Biochemist: How does a small helical binder cover a site where greasy side chains lie among lysines and arginines, without burying a charge unpaired? The target is a phage associated protein from Neisseria.

Target sequence: MNIIEKQALKFILKHTQETHQQEMSDYVQTHWARYRAGEINLQEAKTLAKQARPMLKPESVAELTEFVKKWSKRLNFK

Starting minibinder: SDEDVEQLEEMMEKAKKIKKKIKESGNYSKEELREAASILSLLIILFILVSPDFDEEDNEEEAELLEKLIKAVKKIAKYIKKKN

Folding the sequences together gives this model.
Amino acid sequence: MNIIEKQALKFILKHTQETHQQEMSDYVQTHWARYRAGEINLQEAKTLAKQARPMLKPESVAELTEFVKKWSKRLNFK
Amino acid sequence: SDEDVEQLEEMMEKAKKIKKKIKESGNYSKEELREAASILSLLIILFILVSPDFDEEDNEEEAELLEKLIKAVKKIAKYIKKKN
């Protein structure tokens, strides 16, 4: 994992429930490698969201949602 | 702490600069492409984590944004293969 990916994993784990730290780490590392290789489809993403969502700290969801909305719009390839 | 958020925002700004290079010039490195792919994949992972109701019909705008991010990563991955 490169420096960018280490920092990002640290950020995600900071917002992940204590009881789900290893599970979230495994999830992120597995799918990150696939996603940066372009191995993504929307149906799989929907299924994974249902599995991973309960692992987040409930109090973090609003902050993360705003971050994602902001940067999804800014990094959109038109 | 806010330090982690600031670090992520710096990553996102870096991806934005790489996007601009790809769009406007051919003057970018394979390493810049890998960094952009990593950063966009992070954003896709975060998008997936916070948007659990993609199955809901009322989430069309969110689904469109996610599809565009996925297309961007696939395009970058294709460019990386060409530079090999």

Structural biologist: We can compare each trial with the incumbent, the best design so far. Every structure and outcome here reflects a computed view of the interface, not a laboratory measurement.

Biochemist: What do V5M, S41T and V73T do, one in each binder helix?

Structural biologist: Predicted binding is stronger, and all three carry forward. Val5 only grazes target Phe11 and Glu63, whereas the longer methionine rests against both and reaches Phe67. Thr41 adds target Trp32, while Thr73 loses target Ile40. Better aromatic coverage may explain the gain, though no change is isolated.

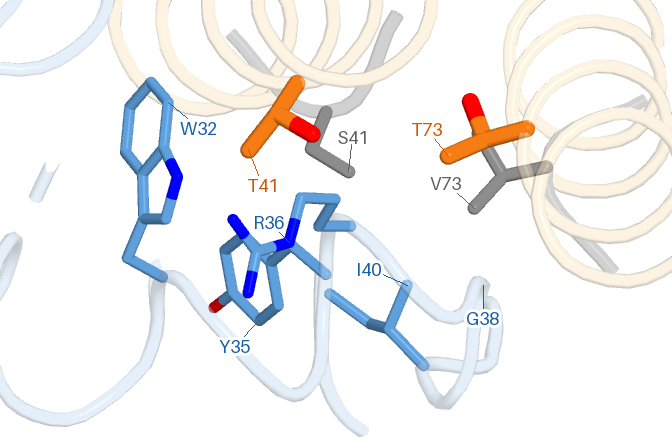
S41T and V73T near target Trp32, Tyr35, Arg36 and Ile40, with old side chains gray, new ones orange and target residues blue. Here and below, any dashes link polar atoms that lie close in one sampled model; the description keeps to bonds found in a majority of the models.

Biochemist: And E13Y in helix 1, with P52G in the loop?

Structural biologist: Predicted affinity is about the same, so the incumbent stays. Tyr13 keeps the contact with target Trp71 and hydrogen-bonds to Arg74, but binder Glu9 loses Trp71, perhaps cancelling any benefit. Position 52 only brushes the target either way.

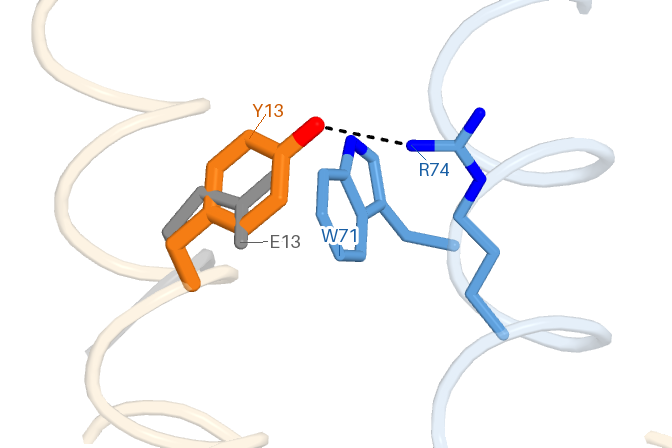
E13Y beside target Trp71 and Arg74.

Biochemist: What about D4E, A15Y and K74F?

Structural biologist: Predicted affinity decreases. In helix 1, Glu4 lacks aspartate's salt bridge to target Lys14. Tyr15 reaches target Phe77, but binder Lys19 and Leu40 lose contacts nearby, suggesting crowding. Phe74, in helix 3, meets target Gly38 as lysine does.

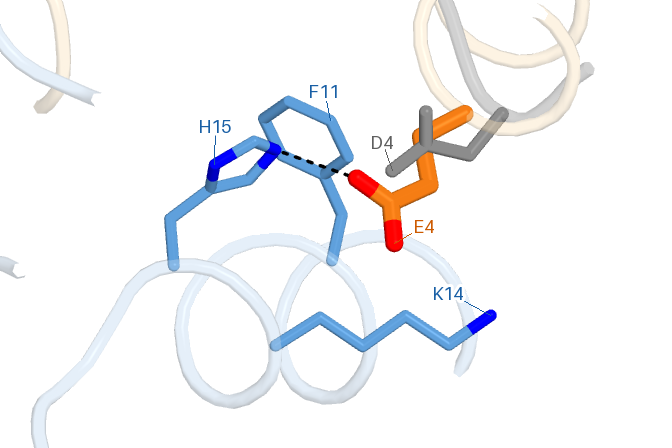
D4E with target Phe11, Lys14 and His15.

Biochemist: How do A15K and L69A fare?

Structural biologist: They come out far behind in the prediction. Shortening Leu69 in helix 3 removes its contact with target Ser72, and Lys15 brings a charge beside hydrophobic target Leu75, which binder Leu40 no longer touches. Either change could be costly.

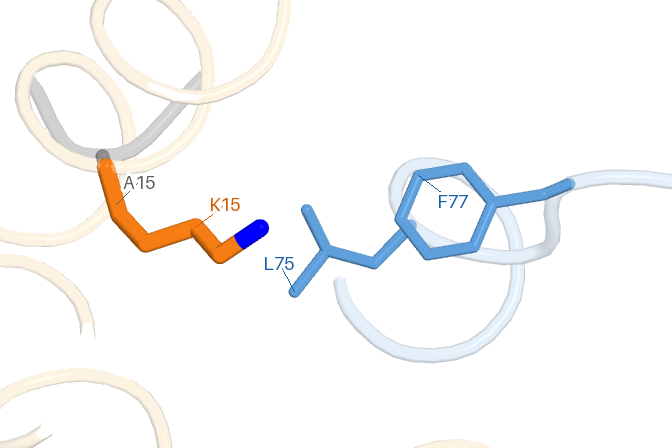
A15K near target Leu75 and Phe77.

Biochemist: Suppose we take F47N in helix 2 and I70H in helix 3?

Structural biologist: Predicted binding is weaker. Asn47 hydrogen-bonds to target Ser72, and His70 to the backbone of target Ile40, each replacing a nonpolar contact. Polar groups must shed water to bind, and these bonds may not repay that cost.

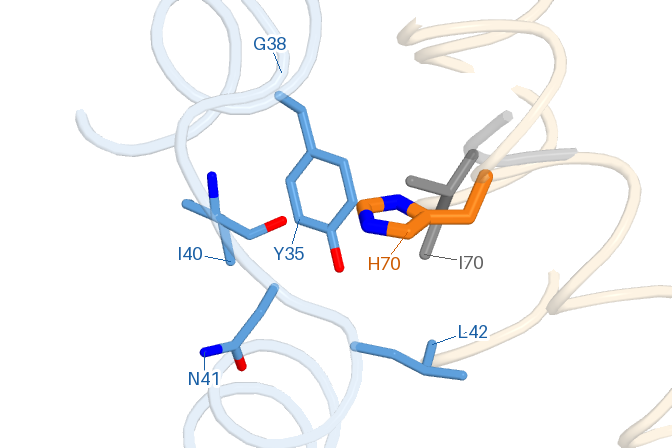
I70H among target Gly38, Ile40 and Asn41.

Biochemist: What happens with D4G and K68M?

Structural biologist: Predicted affinity holds roughly level, and neither is kept. Gly4 gives up the salt bridge to target Lys14 and the hydrogen bond to His15, while Met68 in helix 3 adds target Lys78. Either those bonds matter little or the gains offset them.

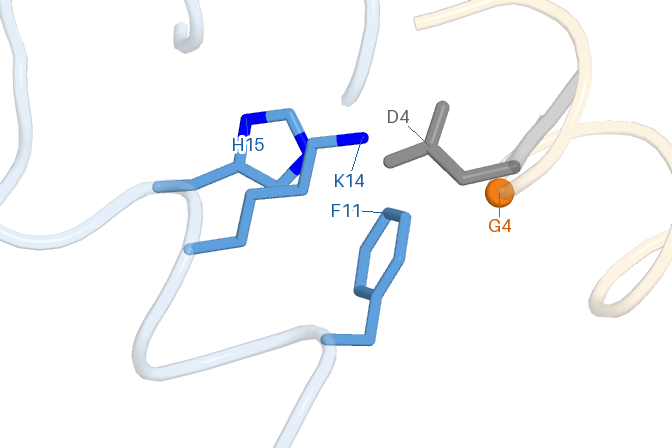
D4G facing target Phe11, Lys14 and His15.

Biochemist: And V50D, L66K and A77S?

Structural biologist: Predicted affinity is much lower. Val50, at the end of helix 2, nestles against target Leu64, Thr65 and Val68. Aspartate hydrogen-bonds to Thr65 but loses both hydrophobic neighbours, so its charge probably suits this patch poorly. In helix 3, Lys66 puts another charge by target Leu42, and Ser77 loosens contact with target Ala37.

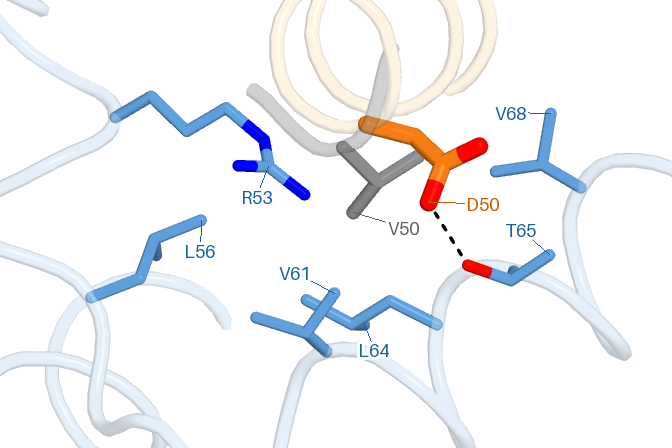
V50D with target Arg53, Leu64, Thr65 and Val68.

Biochemist: What of I48G in helix 2 with I70L?

Structural biologist: The pair comes out ahead in the prediction and joins the incumbent. Position 48 surrenders target Ala45, Leu48 and Ala49, but its backbone now hydrogen-bonds to Arg53. Position 70 shifts from target Gly38 and Ile40 onto Tyr35, Leu42 and Ala45. Leucine may be using space that Ile48 vacates, so the changes could depend on each other.

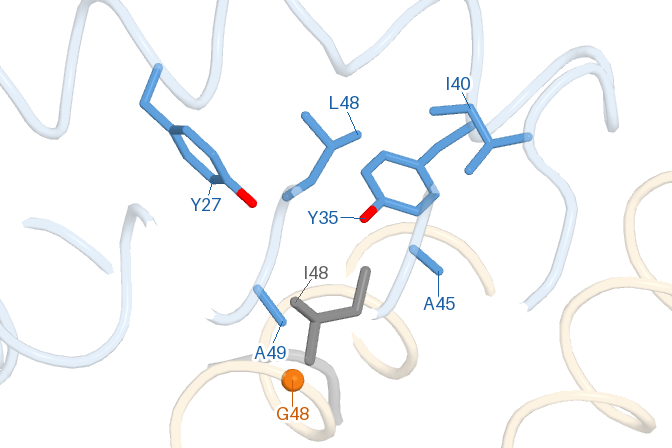
I48G near target Tyr35, Ala45, Leu48 and Ala49.

Biochemist: How about L8I and E62A?

Structural biologist: Predicted binding is essentially unchanged, so the incumbent stands. In helix 1, either isomer touches target Phe11 and Phe67. Ala62 drops helix 3's salt bridge to target Lys69, while other bridges appear elsewhere.

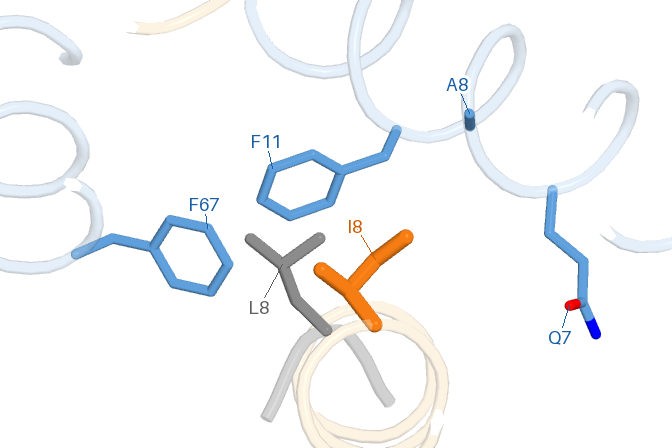
L8I beside target Phe11 and Phe67.

Biochemist: What follows from K16R, L43M and V50I?

Structural biologist: Predicted affinity is lower. Along helix 2, Met43 trades target Leu75 for Ser72, and Ile50 loses target Val61 despite being larger. In helix 1, Arg16 leaves target Trp71 for Arg74 and Leu75. The chemistry is conserved, so shape may be the issue.

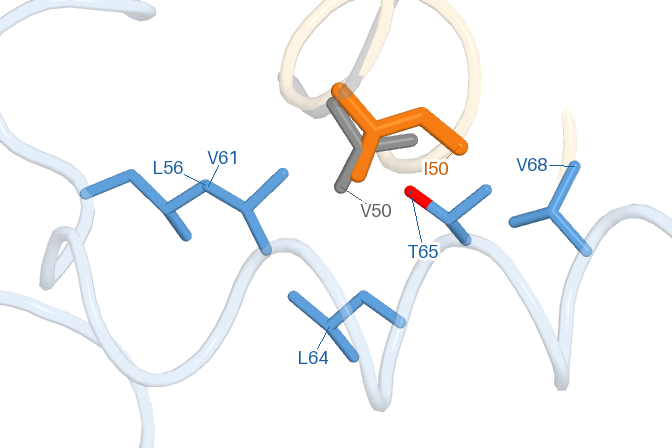
V50I among target Val61, Leu64, Thr65 and Val68.

Biochemist: And L46V with K74N?

Structural biologist: Predicted binding is far weaker. Leu46 reaches from helix 2 to target Phe11, whereas the shorter valine meets Leu64 and Val68 instead. Asn74 hydrogen-bonds to the backbone of target Gly38, where lysine simply rests. Lost reach and valine's poorer fit to helices are plausible causes, but the contacts hardly explain so large a drop.

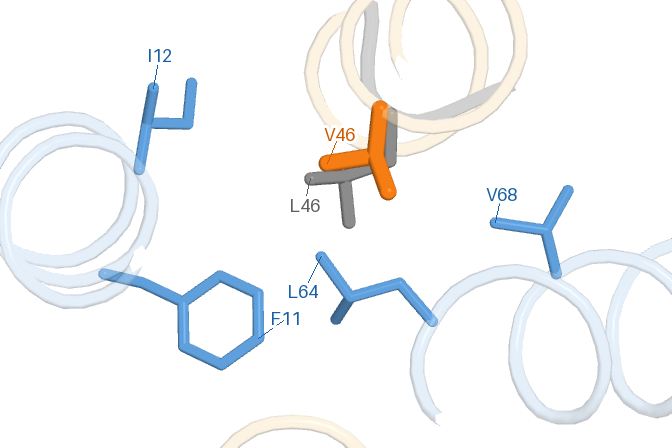
L46V with target Phe11, Leu64 and Val68.

Biochemist: What do K68N and A77H do in helix 3?

Structural biologist: Predicted affinity scarcely moves, and neither is adopted. Asn68 still touches target Asn76 and removes a positive charge near Lys78. His77, like alanine, meets target Ala37.

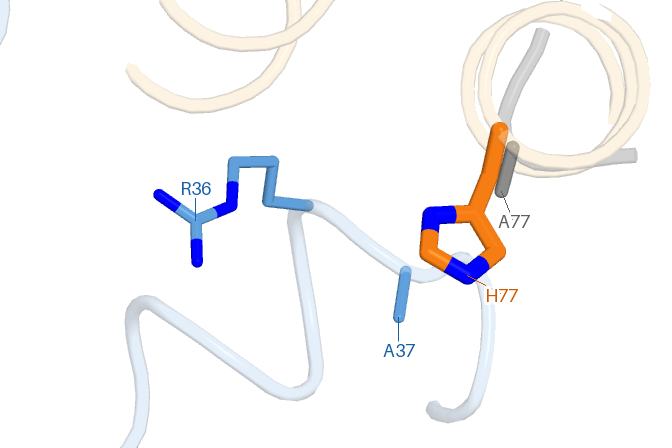
A77H beside target Arg36 and Ala37.

Biochemist: How do D4E, T41S and F47M compare?

Structural biologist: They come out behind in the prediction. This time Glu4 keeps the bridge to target Lys14. Ser41 loses target Tyr35 and Met47 loses target Ser72, which points tentatively to thinner packing along helix 2.

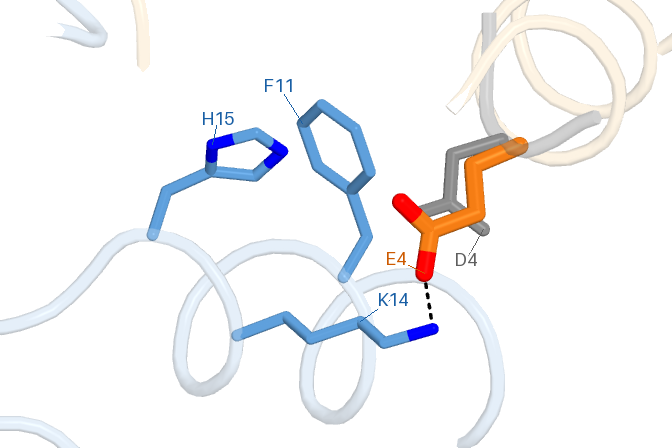
D4E near target Phe11, Lys14 and His15.

Biochemist: What about M12F in helix 1 and S38D in helix 2?

Structural biologist: Predicted affinity increases, giving a new incumbent. Phe12 keeps target Phe67 and Trp71 and adds Leu75. Ser38 hydrogen-bonds to target Glu5, whereas aspartate bonds to Asn2 and Trp32 and forms a salt bridge with Arg36. A broader ring and a well-partnered charge could both contribute.

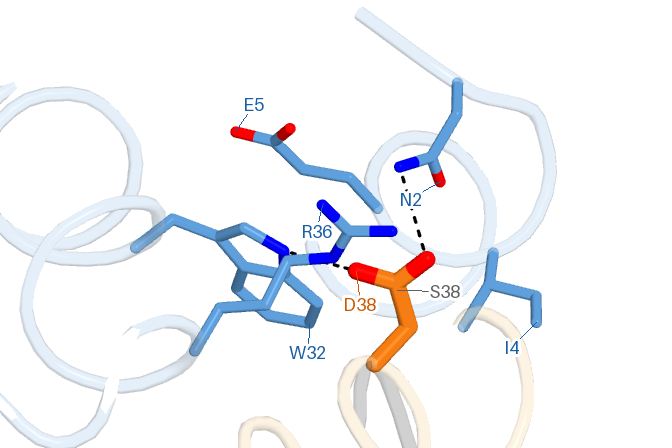
S38D among target Asn2, Glu5, Trp32 and Arg36.

Biochemist: And E35W, D55T and L66F?

Structural biologist: Predicted binding is weaker. Thr55 forfeits the loop's salt bridge to target Lys46. Trp35 in helix 2 finds only target Ile4, as glutamate does, while Phe66 adds target Ala45 to Leu42. The extra bulk may buy too little to replace the bridge.

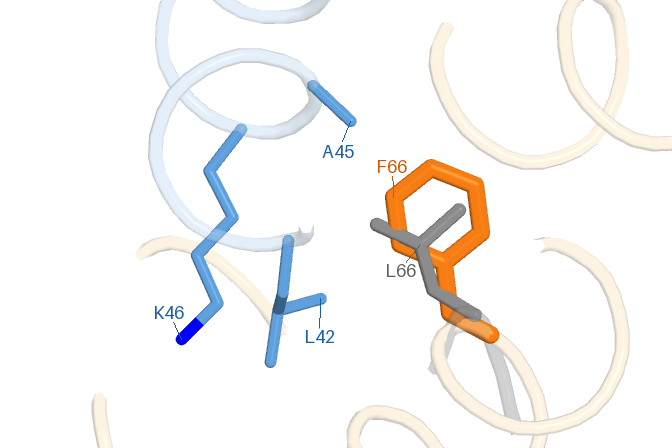
L66F near target Leu42, Ala45 and Lys46.

Biochemist: Where do E9D and L43F land?

Structural biologist: Predicted affinity decreases sharply. Glu9 in helix 1 lies along target Phe67 and Trp71 and pairs with Lys70. Aspartate, one carbon shorter, loses the bridge and only skims the rings. Phe43 retains target Trp71 but loses Ser72 and Leu75, so both changes are suspect.

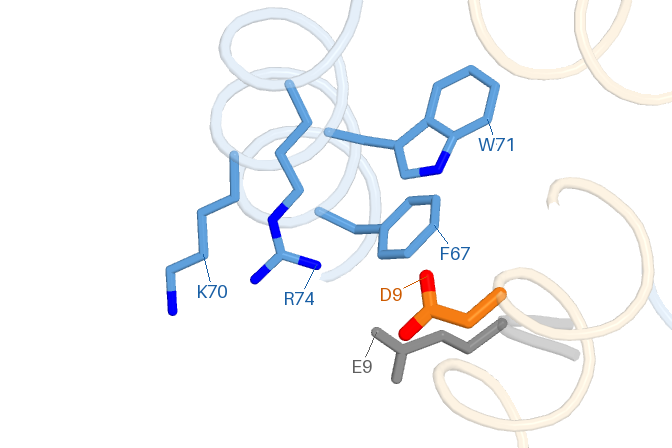
E9D with target Phe67, Lys70, Trp71 and Arg74.

Biochemist: What happens with K16R, K23R and L65I?

Structural biologist: The prediction is about even, and the incumbent remains. Arg16 swaps target Trp71 for Leu75, position 23 has no lasting contact either way, and Ile65 in helix 3 adds target Lys69. This hints that K16R is not the main liability in its earlier trial.

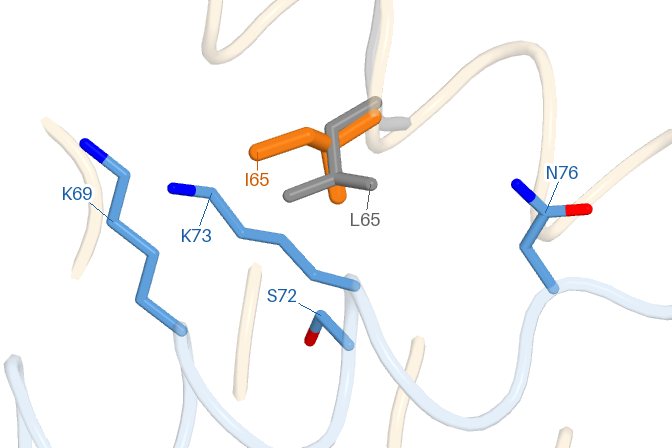
L65I beside target Lys69, Ser72 and Lys73.

Biochemist: And L40F in helix 2, with S51W in the loop?

Structural biologist: Predicted binding is much weaker. Position 40 moves from target Leu75 to Phe77, and binder Ala15 also loses Leu75. Trp51 loses serine's backbone hydrogen bond to target Arg53 and finds no steady partner. The larger rings may disturb the local fit.

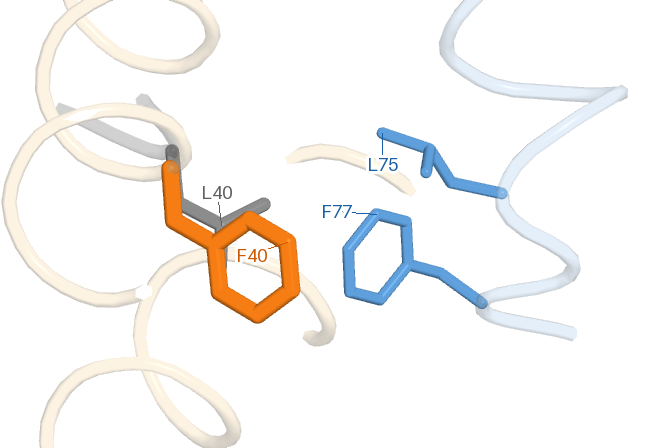
L40F near target Leu75 and Phe77.

Biochemist: Which design is best overall?

Structural biologist: The one carrying V5M, M12F, S38D, S41T, I48G, I70L and V73T. Its predicted affinity is far higher than the starting design's, and its interface is confidently modelled.

Final sequence: SDEDMEQLEEMFEKAKKIKKKIKESGNYSKEELREAADILTLLIILFGLVSPDFDEEDNEEEAELLEKLLKATKKIAKYIKKKN

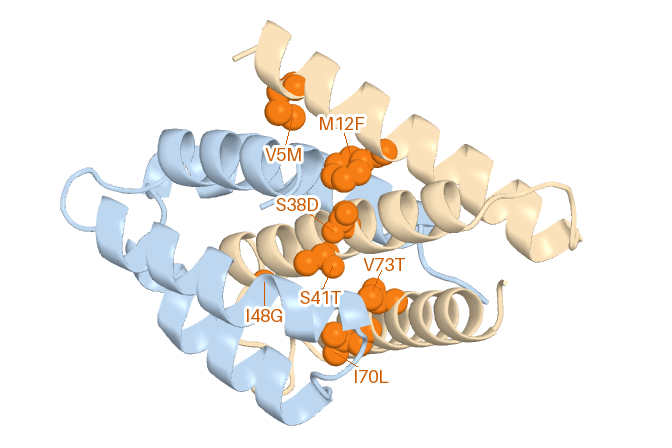
The final complex, with the target pale blue, the binder pale orange and side chains that differ from the start as orange spheres.

Biochemist: So what does this target want from a binder?

Structural biologist: The changes come in groups, so individual preferences are inferences. On helix 1, the predictions favor Met5, leucine or isoleucine at 8, and Phe12 covering target Phe11, Phe67, Trp71 and Leu75, with position 15 kept small. On helix 2, they favor leucines at 40, 43 and 46, plus Thr41, Phe47 and Val50. Gly48 goes together with Leu70, and helix 3 keeps Leu66 and Leu69.

Charges are favored where they have partners: binder Glu9, Asp38 and Asp55 with target Lys70, Arg36 and Lys46, respectively. The predictions disfavor designs that put polar groups at binder positions 47, 50 or 66, shorten 9, 46 or 69, or add large rings at 15, 40, 43 or 51.